Biochemist: The target is a DUF493 domain-containing protein from Bacteroidota, and the binder is a 72-residue minibinder.
Target sequence: MEPSQFRDLLNENNAWPSVYMFKFICPSDASTIAEVKGLFQGEISDLVMRDSSNGNYVSITIKTRVHDAGEVITYYEKASHIKGLMAL
Starting binder sequence: PTVKEILEELKTALIPNHPQAALALEYVKKNPIPRELSDIFFEDLFDIVKDNPEYYRLSQKAKRMTDAVFDQ

Co-folded model of the target and the binder:
């Protein structure tokens, strides 16, 4: 998806500022989980983690207040540098 | 149908109207996709789309089709 298309969809589906729900899936690895949490220092409203059935993956749900679509996109861009992380 | 084809169809239905479909792209790139990864993906997807009845229904259908492929 083109970045401008994603920004348009964010603006069409959200009013700003708002609490945005990020969902990540990664291998169950403490270092990776710590990197994800570190992206959101000082801004996390809610954090939930769920293990997959055999414990090979973890789902990380982070709710945080965001001021516009650009802030959301910046979080996804920062997350893209974390090895093995899938962002929803 | 294959798991990849099911996820491609789901992506097409969701992306125009729901920006949180990025993981569907990652599933489409991974073939074969293991059941454990598929299961946790759908749990997250259901949480994302729970307040949109059409997207929830489409996601549930895709999960059932994906499970049927795994059960073959």
């Amino acid at each position: 998806m083109e970045p401008s298309q994603f920004r348009d969809l964010l603006n069409e589906n959200n009013a700003w500022p708002s609490v945005y729900m990020f969902k990540f899936i990664c291998p169950s690895d403490a270092s990776t989980i710590a990197e994800v949490k570190g992206l959101f220092q000082g801004e996390i409203s809610d954090l939930v983690m769920r293990d997959s059935s055999n414990g090979n993956y973890v789902s990380i749900t982070i709710k945080t207040r965001v001021h516009d679509a650009g802030e959301v996109i910046t979080y996804y861009e920062k997350a893209s540098h974390i090895k093995g992380l899938m962002a929803l | 149908p294959t798991v990849k084809e099911i996820l491609e169809e789901l992506k097409t239905a969701l992306i125009p109207n729901h920006p949180q479909a990025a993981l569907a792209l990652e599933y489409v790139k991974k073939n074969p996709i293991p059941r454990e990864l598929s299961d946790i993906f759908f749990e997250d997807l259901f949480d994302i789309v729970k307040d949109n009845p059409e997207y929830y229904r489409l996601s549930q259908k895709a999960k059932r089709m994906t499970d049927a492929v795994f059960d073959q």
Every structure and every effect on binding discussed here is the output of a structure prediction model; none of it was measured in a laboratory. The first round makes one mutation, I40→T, in the binder's third helix. How does it fare?

Structural biologist: It is predicted to weaken binding by a wide margin, so I40 stays. In the starting design, I40 lies against the target's I25, S52, V58 and S59, a mostly strand-borne patch. With T40 the model no longer settles on a placement of the binder it trusts, so there are no new contacts to read. A likely reason is that threonine is smaller and more polar than isoleucine, and so fills a greasy site less well.

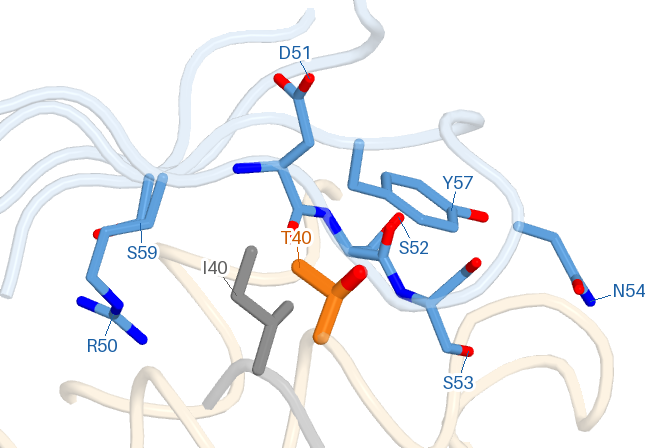
Close-up of I40→T, with the old side chain gray, the new one orange, and the target's R50, D51, S52, S53, N54, Y57 and S59 blue. Throughout, dashed lines are the polar contacts of just the one model drawn; some don't hold up in repeat predictions, and the text doesn't count them.

Biochemist: The next round starts again from the original design and changes another residue of the third helix, D44→L. What does an uncharged side chain do there?

Structural biologist: It scores far below the best design so far, which remains the start. The binder's D44 forms salt bridges with the target's K23 and R50 and a hydrogen bond with S59. L44 can only pack, touching K23 and L88. Losing a negative charge between two positive residues probably costs more than the added greasy contact returns. Nearby, I40 also loses V58, and I48 loses K23 and L88.

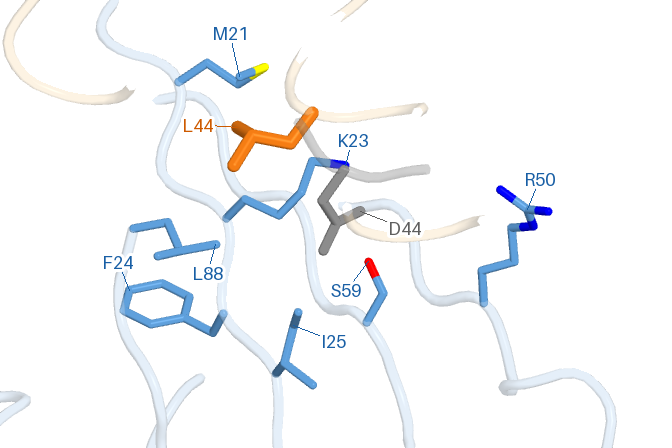
Close-up of D44→L, showing the target's M21, K23, F24, I25, R50, S59 and L88.

Biochemist: One position earlier on the same helix is E43. The round tries E43→Q, nearly the same shape without the charge.

Structural biologist: Predicted affinity decreases, though less drastically than in the two rounds before, and E43 is kept. E43 makes a salt bridge with the target's R50, while Q43 has only a faint contact with it. Since the two side chains are so close in size, the missing charge is the natural suspect. Two contacts elsewhere also go: E36 with N56, and I40 with V58.

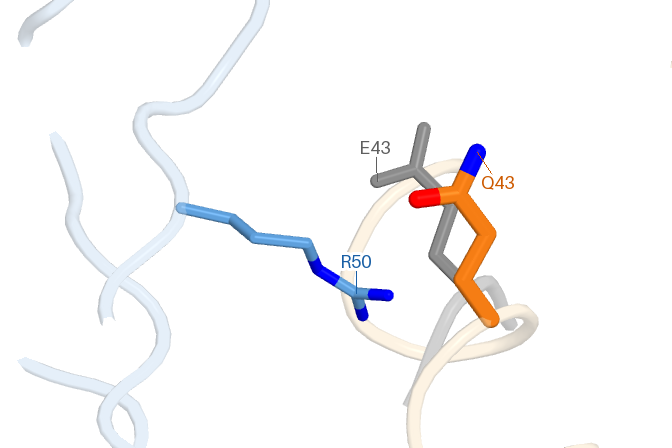
Close-up of E43→Q, showing the target's R50.

Biochemist: Back to position 40, this time with I40→P. Proline is nonpolar, as isoleucine is. Is that enough?

Structural biologist: No, it is far inferior by the score, and the best design so far is unchanged. The contacts of I40 with I25, S52, V58 and S59 have no counterpart, because the model again fails to place the binder with confidence. Proline fits poorly in the middle of a helix, so the helix itself may suffer, quite apart from the lost side chain.

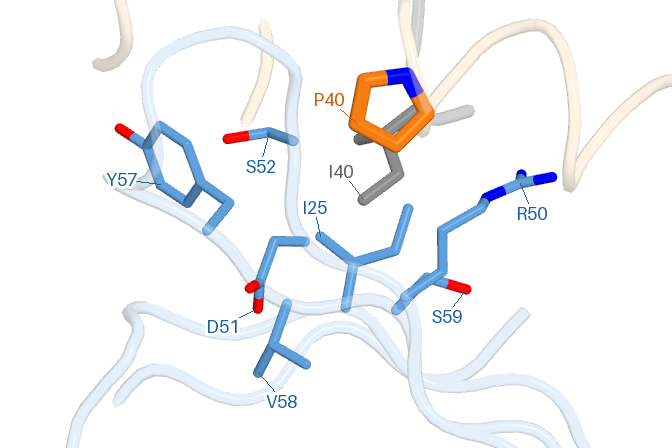
Close-up of I40→P, showing the target's I25, R50, D51, S52, Y57, V58 and S59.

Biochemist: Next to it is F41, also facing the target. The mutation is F41→L, from an aromatic ring to a smaller aliphatic chain.

Structural biologist: This one is predicted to strengthen binding greatly, and it becomes the best design so far, so L41 is carried forward. F41 packs on the target's I25 and L88; L41 keeps I25 and swaps L88 for M86. The second helix gains contacts too: Q20 hydrogen-bonds to Y20, A24 packs on L88, and the side chain of Y27 hydrogen-bonds to the backbone of A87. Perhaps the smaller residue lets the second helix meet the target's end more closely, though contacts alone can't prove that.

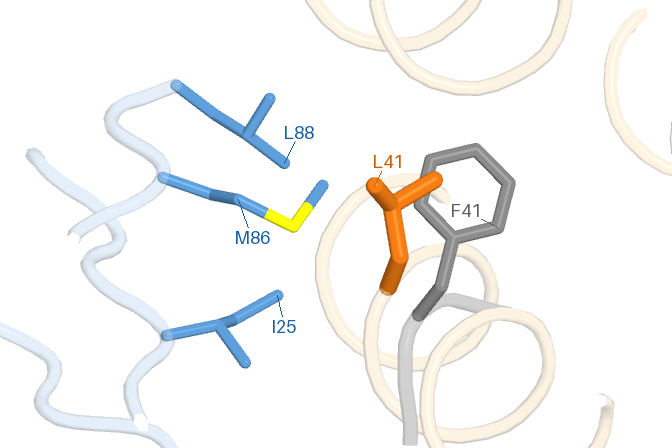
Close-up of F41→L, showing the target's I25, M86 and L88.

Biochemist: With L41 in place, the next round takes E36→D, which keeps the charge but shortens the side chain by one carbon. E36 sits on the third helix, by the target's loop of S52 to N56. Does the length matter?

Structural biologist: It appears to matter a good deal: the variant is expected to reduce affinity sharply, and E36 stays. Both residues hydrogen-bond to S52 and N56 and to backbone in the loop, but D36 no longer reaches the backbone of G55, finding S53 instead, and it packs on N54 and Y57 without S52 or N56. The shorter acid probably fits the loop less fully. The contacts that the second helix gained with L41, to Y20, L88 and A87, vanish as well.

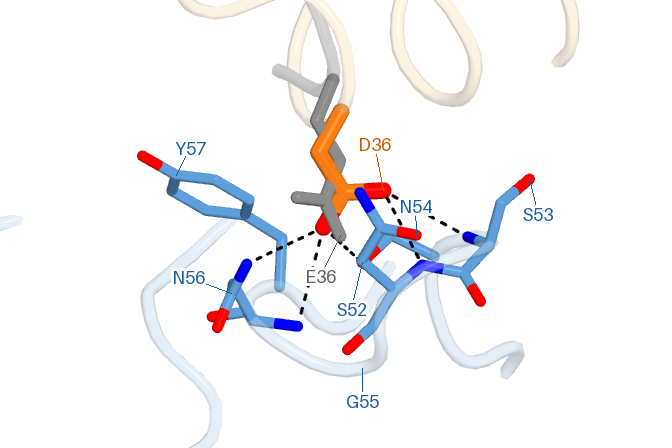
Close-up of E36→D, showing the target's S52, S53, N54, G55, N56 and Y57.

Biochemist: Now a residue that has no steady contact with the target, E26 on the second helix. The mutation is E26→W, a large aromatic in place of an acid.

Structural biologist: The variant scores below the best design so far, and E26 is retained. W26 finds no steady contact either. The changes lie elsewhere: P19 loses the target's L10 and N13, and the backbone of N17 loses its hydrogen bond to N13, while I15 gains M1 and I40 gains V58. That mixed picture doesn't explain the result.

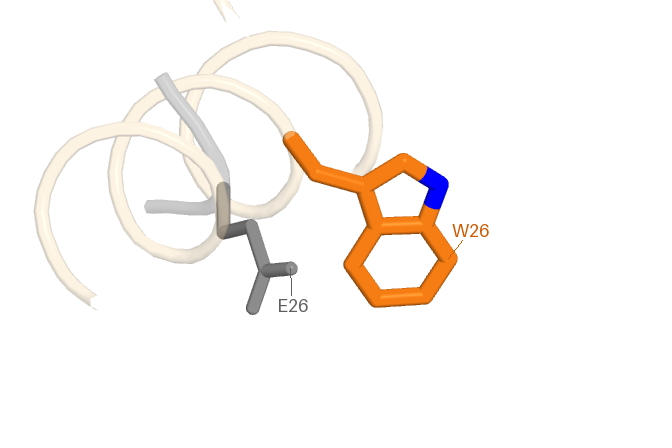
Close-up of E26→W, where no target residue is close enough to be drawn.

Biochemist: P19 itself comes next, at the start of the second helix, with P19→Q.

Structural biologist: Predicted affinity falls steeply, and P19 is kept. The proline packs on the target's F6, L9, L10 and N13, all on or beside one target helix. Q19 keeps only F6 and adds M1, and the whole binder shifts in its modelled pose. A polar side chain is probably a weaker match for that largely greasy surface. Q20 next door also loses its contacts with the target's Y20.

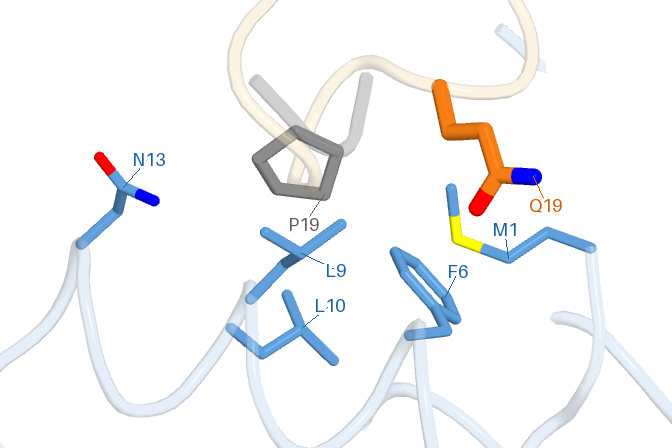
Close-up of P19→Q, showing the target's M1, F6, L9, L10 and N13.

Biochemist: Further along that helix, L23 packs on the target's F6, Y76 and L88. What if it is trimmed with L23→V?

Structural biologist: The trimmed version is inferior by the score, so L23 remains. V23 has no steady contact with the target, plausibly because its side chain is shorter. Around it, P19 gives up L10 and N13 for M1, and Q20 picks up Y76.

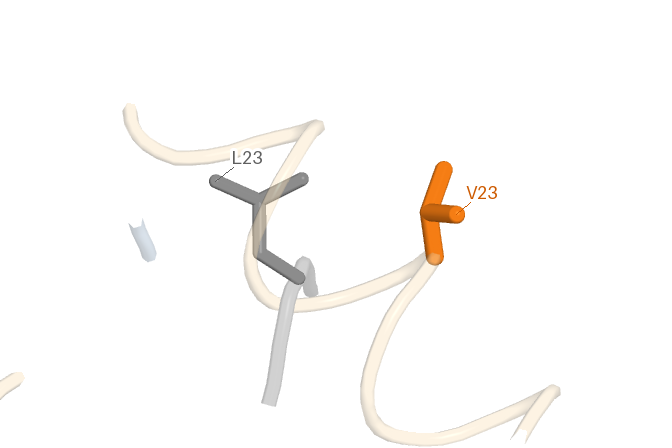
Close-up of L23→V, where no target residue is close enough to be drawn.

Biochemist: And the opposite move at the same position, L23→Y, which is larger and aromatic?

Structural biologist: That is predicted to weaken binding severely, and L23 stays once more. Y23 also ends up without steady contact, and the modelled pose shifts. P19 loses L9 and L10 and gains M1. The bulkier ring may simply not fit where leucine did.

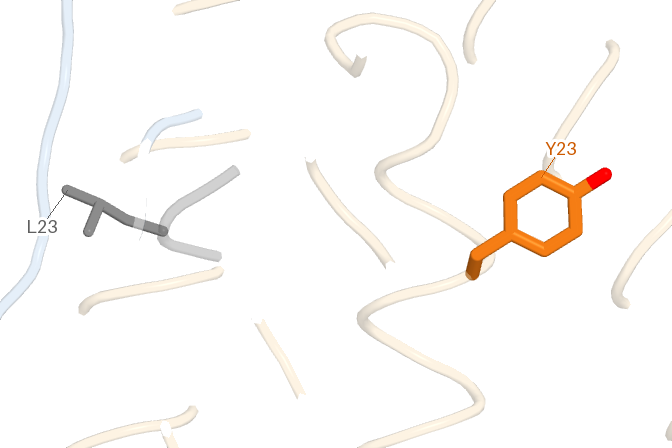
Close-up of L23→Y, where no target residue is close enough to be drawn.

Biochemist: D44→L was tried before L41 was present. This round repeats it on the best design so far. Does the new neighbor change the answer?

Structural biologist: It doesn't; the variant again scores far below, and D44 is retained. L44 packs on the target's K23, I25 and L88, but the salt bridges to K23 and R50 and the hydrogen bond to S59 are gone. The same inference holds, that packing doesn't make up for the lost charge. The hydrogen bonds of Q20 to Y20 and of Y27 to the backbone of A87 disappear too.

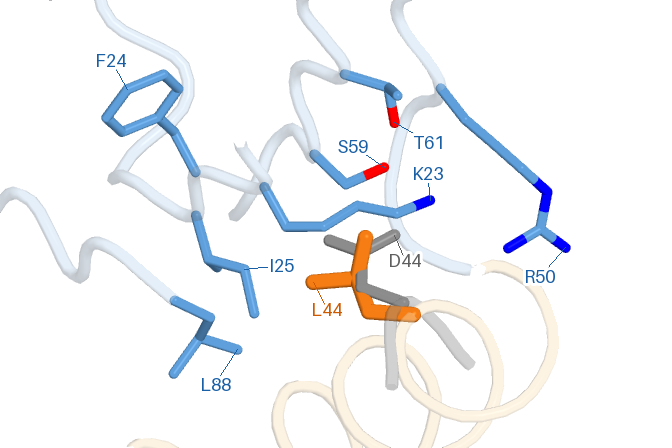
Close-up of D44→L in the design carrying L41, showing the target's K23, F24, I25, R50, S59, T61 and L88.

Biochemist: Perhaps a larger surface would do what leucine can't. The mutation is D44→W.

Structural biologist: Expected affinity drops heavily here as well, and D44 holds its place. W44 packs on K23 and L88, yet it can't form a salt bridge with K23 or R50, and the bond to S59 is lost. P34 and L37 gain packing on Y57 and I25, which evidently isn't enough.

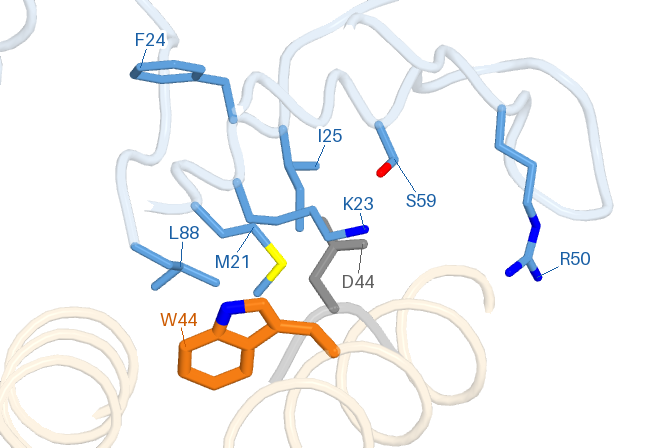
Close-up of D44→W, showing the target's M21, K23, F24, I25, R50, S59 and L88.

Biochemist: Position 23 has been tried with a smaller and a larger side chain. This round makes it polar, with L23→N.

Structural biologist: It is superior by the score, a clear gain, and N23 joins L41 in the best design so far. The local contacts don't obviously account for it: N23 gives up F6 and Y76 and keeps only L88. Still, V23 and Y23 kept no steady contact at all. Elsewhere, I40 adds Y57 and V58, and the backbone of P16 takes over from that of N17 in hydrogen-bonding to N13, while P19 loses L9 and L10. The gain may come from this resettling.

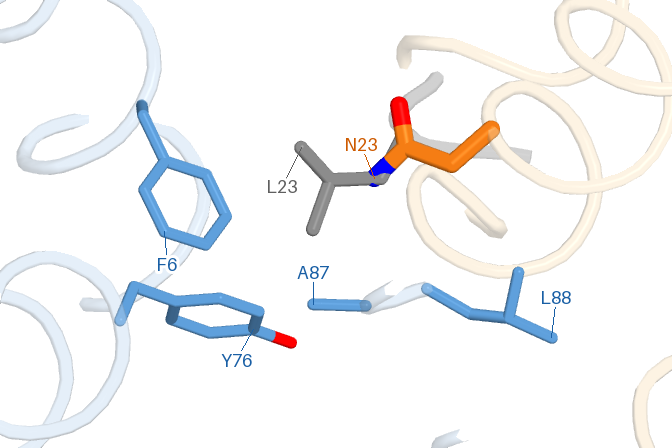
Close-up of L23→N, showing the target's F6, Y76, A87 and L88.

Biochemist: E26 returns, now with the mild E26→D.

Structural biologist: Mild as it looks, it is predicted to weaken binding by a large amount, and E26 is kept. Neither acid has a steady contact with the target, and the only listed change is that L41 gains M86. The contacts leave this result unexplained.

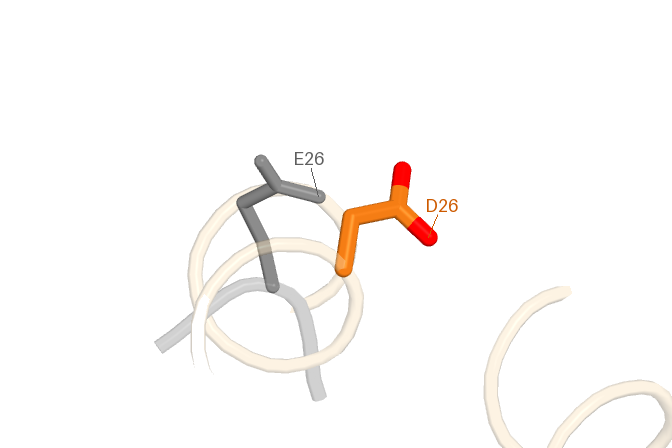
Close-up of E26→D, where no target residue is close enough to be drawn.

Biochemist: A22, on the second helix, also lacks steady contact with the target. The mutation is A22→S, which adds one hydroxyl.

Structural biologist: The model ranks it far below the best design so far, and A22 stays. S22 only grazes the target's M1 and L9. P19 regains L9 and L10, but P16 loses its backbone hydrogen bond to N13, I40 loses Y57, and D44 loses L88. Which of these matters most can't be told.

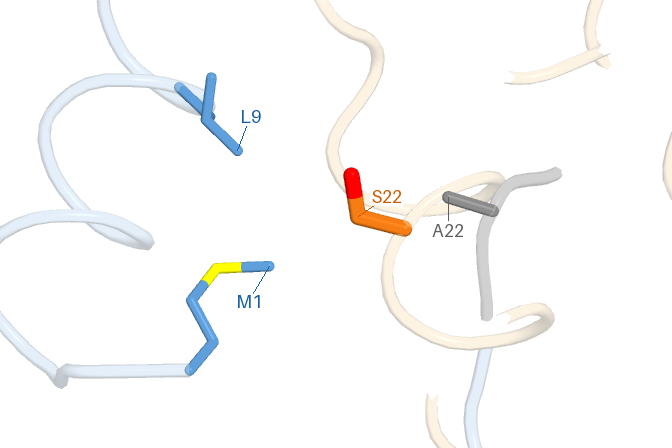
Close-up of A22→S, showing the target's M1 and L9.

Biochemist: And A24, which packs on the target's L88? The round tries A24→F.

Structural biologist: Predicted affinity decreases strongly, so A24 remains. Despite its size, F24 has a looser contact with L88 than alanine does, perhaps because the ring is too bulky for a close approach. D44 also loses L88, and P16 loses N13.

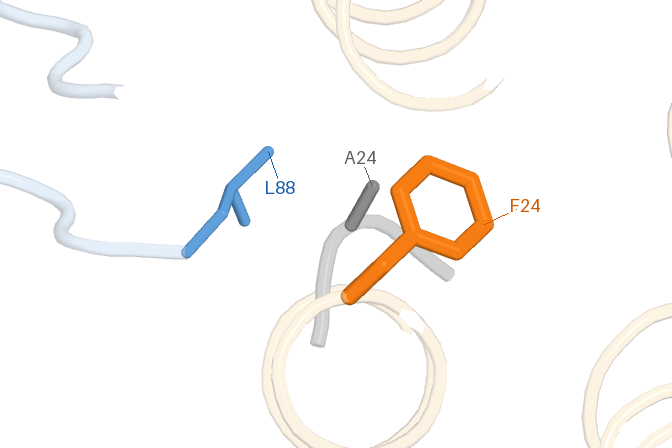
Close-up of A24→F, showing the target's L88.

Biochemist: That was the last round. Which design finishes on top?

Structural biologist: The one carrying F41→L and L23→N, which is predicted to bind far better than the start.
Final binder sequence: PTVKEILEELKTALIPNHPQAANALEYVKKNPIPRELSDILFEDLFDIVKDNPEYYRLSQKAKRMTDAVFDQ

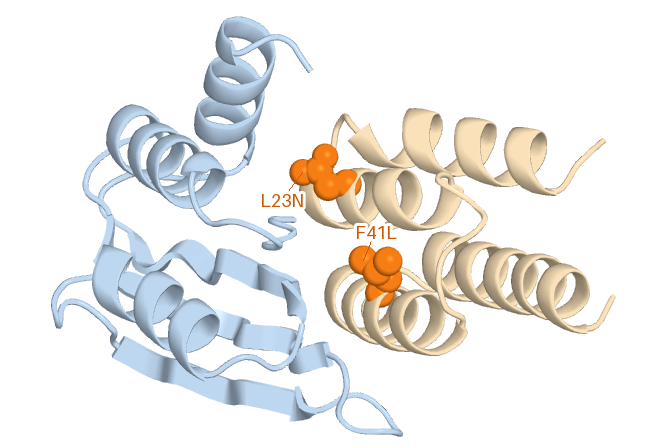
The whole final complex, with the target pale blue, the binder pale orange, and the side chains that differ from the start shown as orange spheres.

Biochemist: So what does this target want from a binder?

Structural biologist: The predictions favor a third helix that combines acids with greasy residues. D44 should stay acidic to face the target's K23 and R50; leucine, tried twice, and tryptophan both score far lower. E43 should keep its charge for R50. E36 should keep its full length for the S52 to N56 loop. I40 should stay a greasy, helix-friendly residue against I25 and V58, as neither threonine nor proline holds the pose. At 41, leucine is favored over phenylalanine.

On the second helix, A24 is best left small beside L88, and position 23 favors asparagine over leucine, valine or tyrosine, for reasons the contacts leave open. P19 was preferred to glutamine, though that was tested before N23 arrived, and P19 has no listed contact in the final model. A22 and E26 are best left alone, even without steady contacts of their own. D47, which pairs with K23, and Q20 and Y27, which hydrogen-bond to the backbone of M21 and A87, look useful but were never varied. Above all, the predictions advise against trading a paired charge for bulk, or assuming that a larger side chain will make more contact.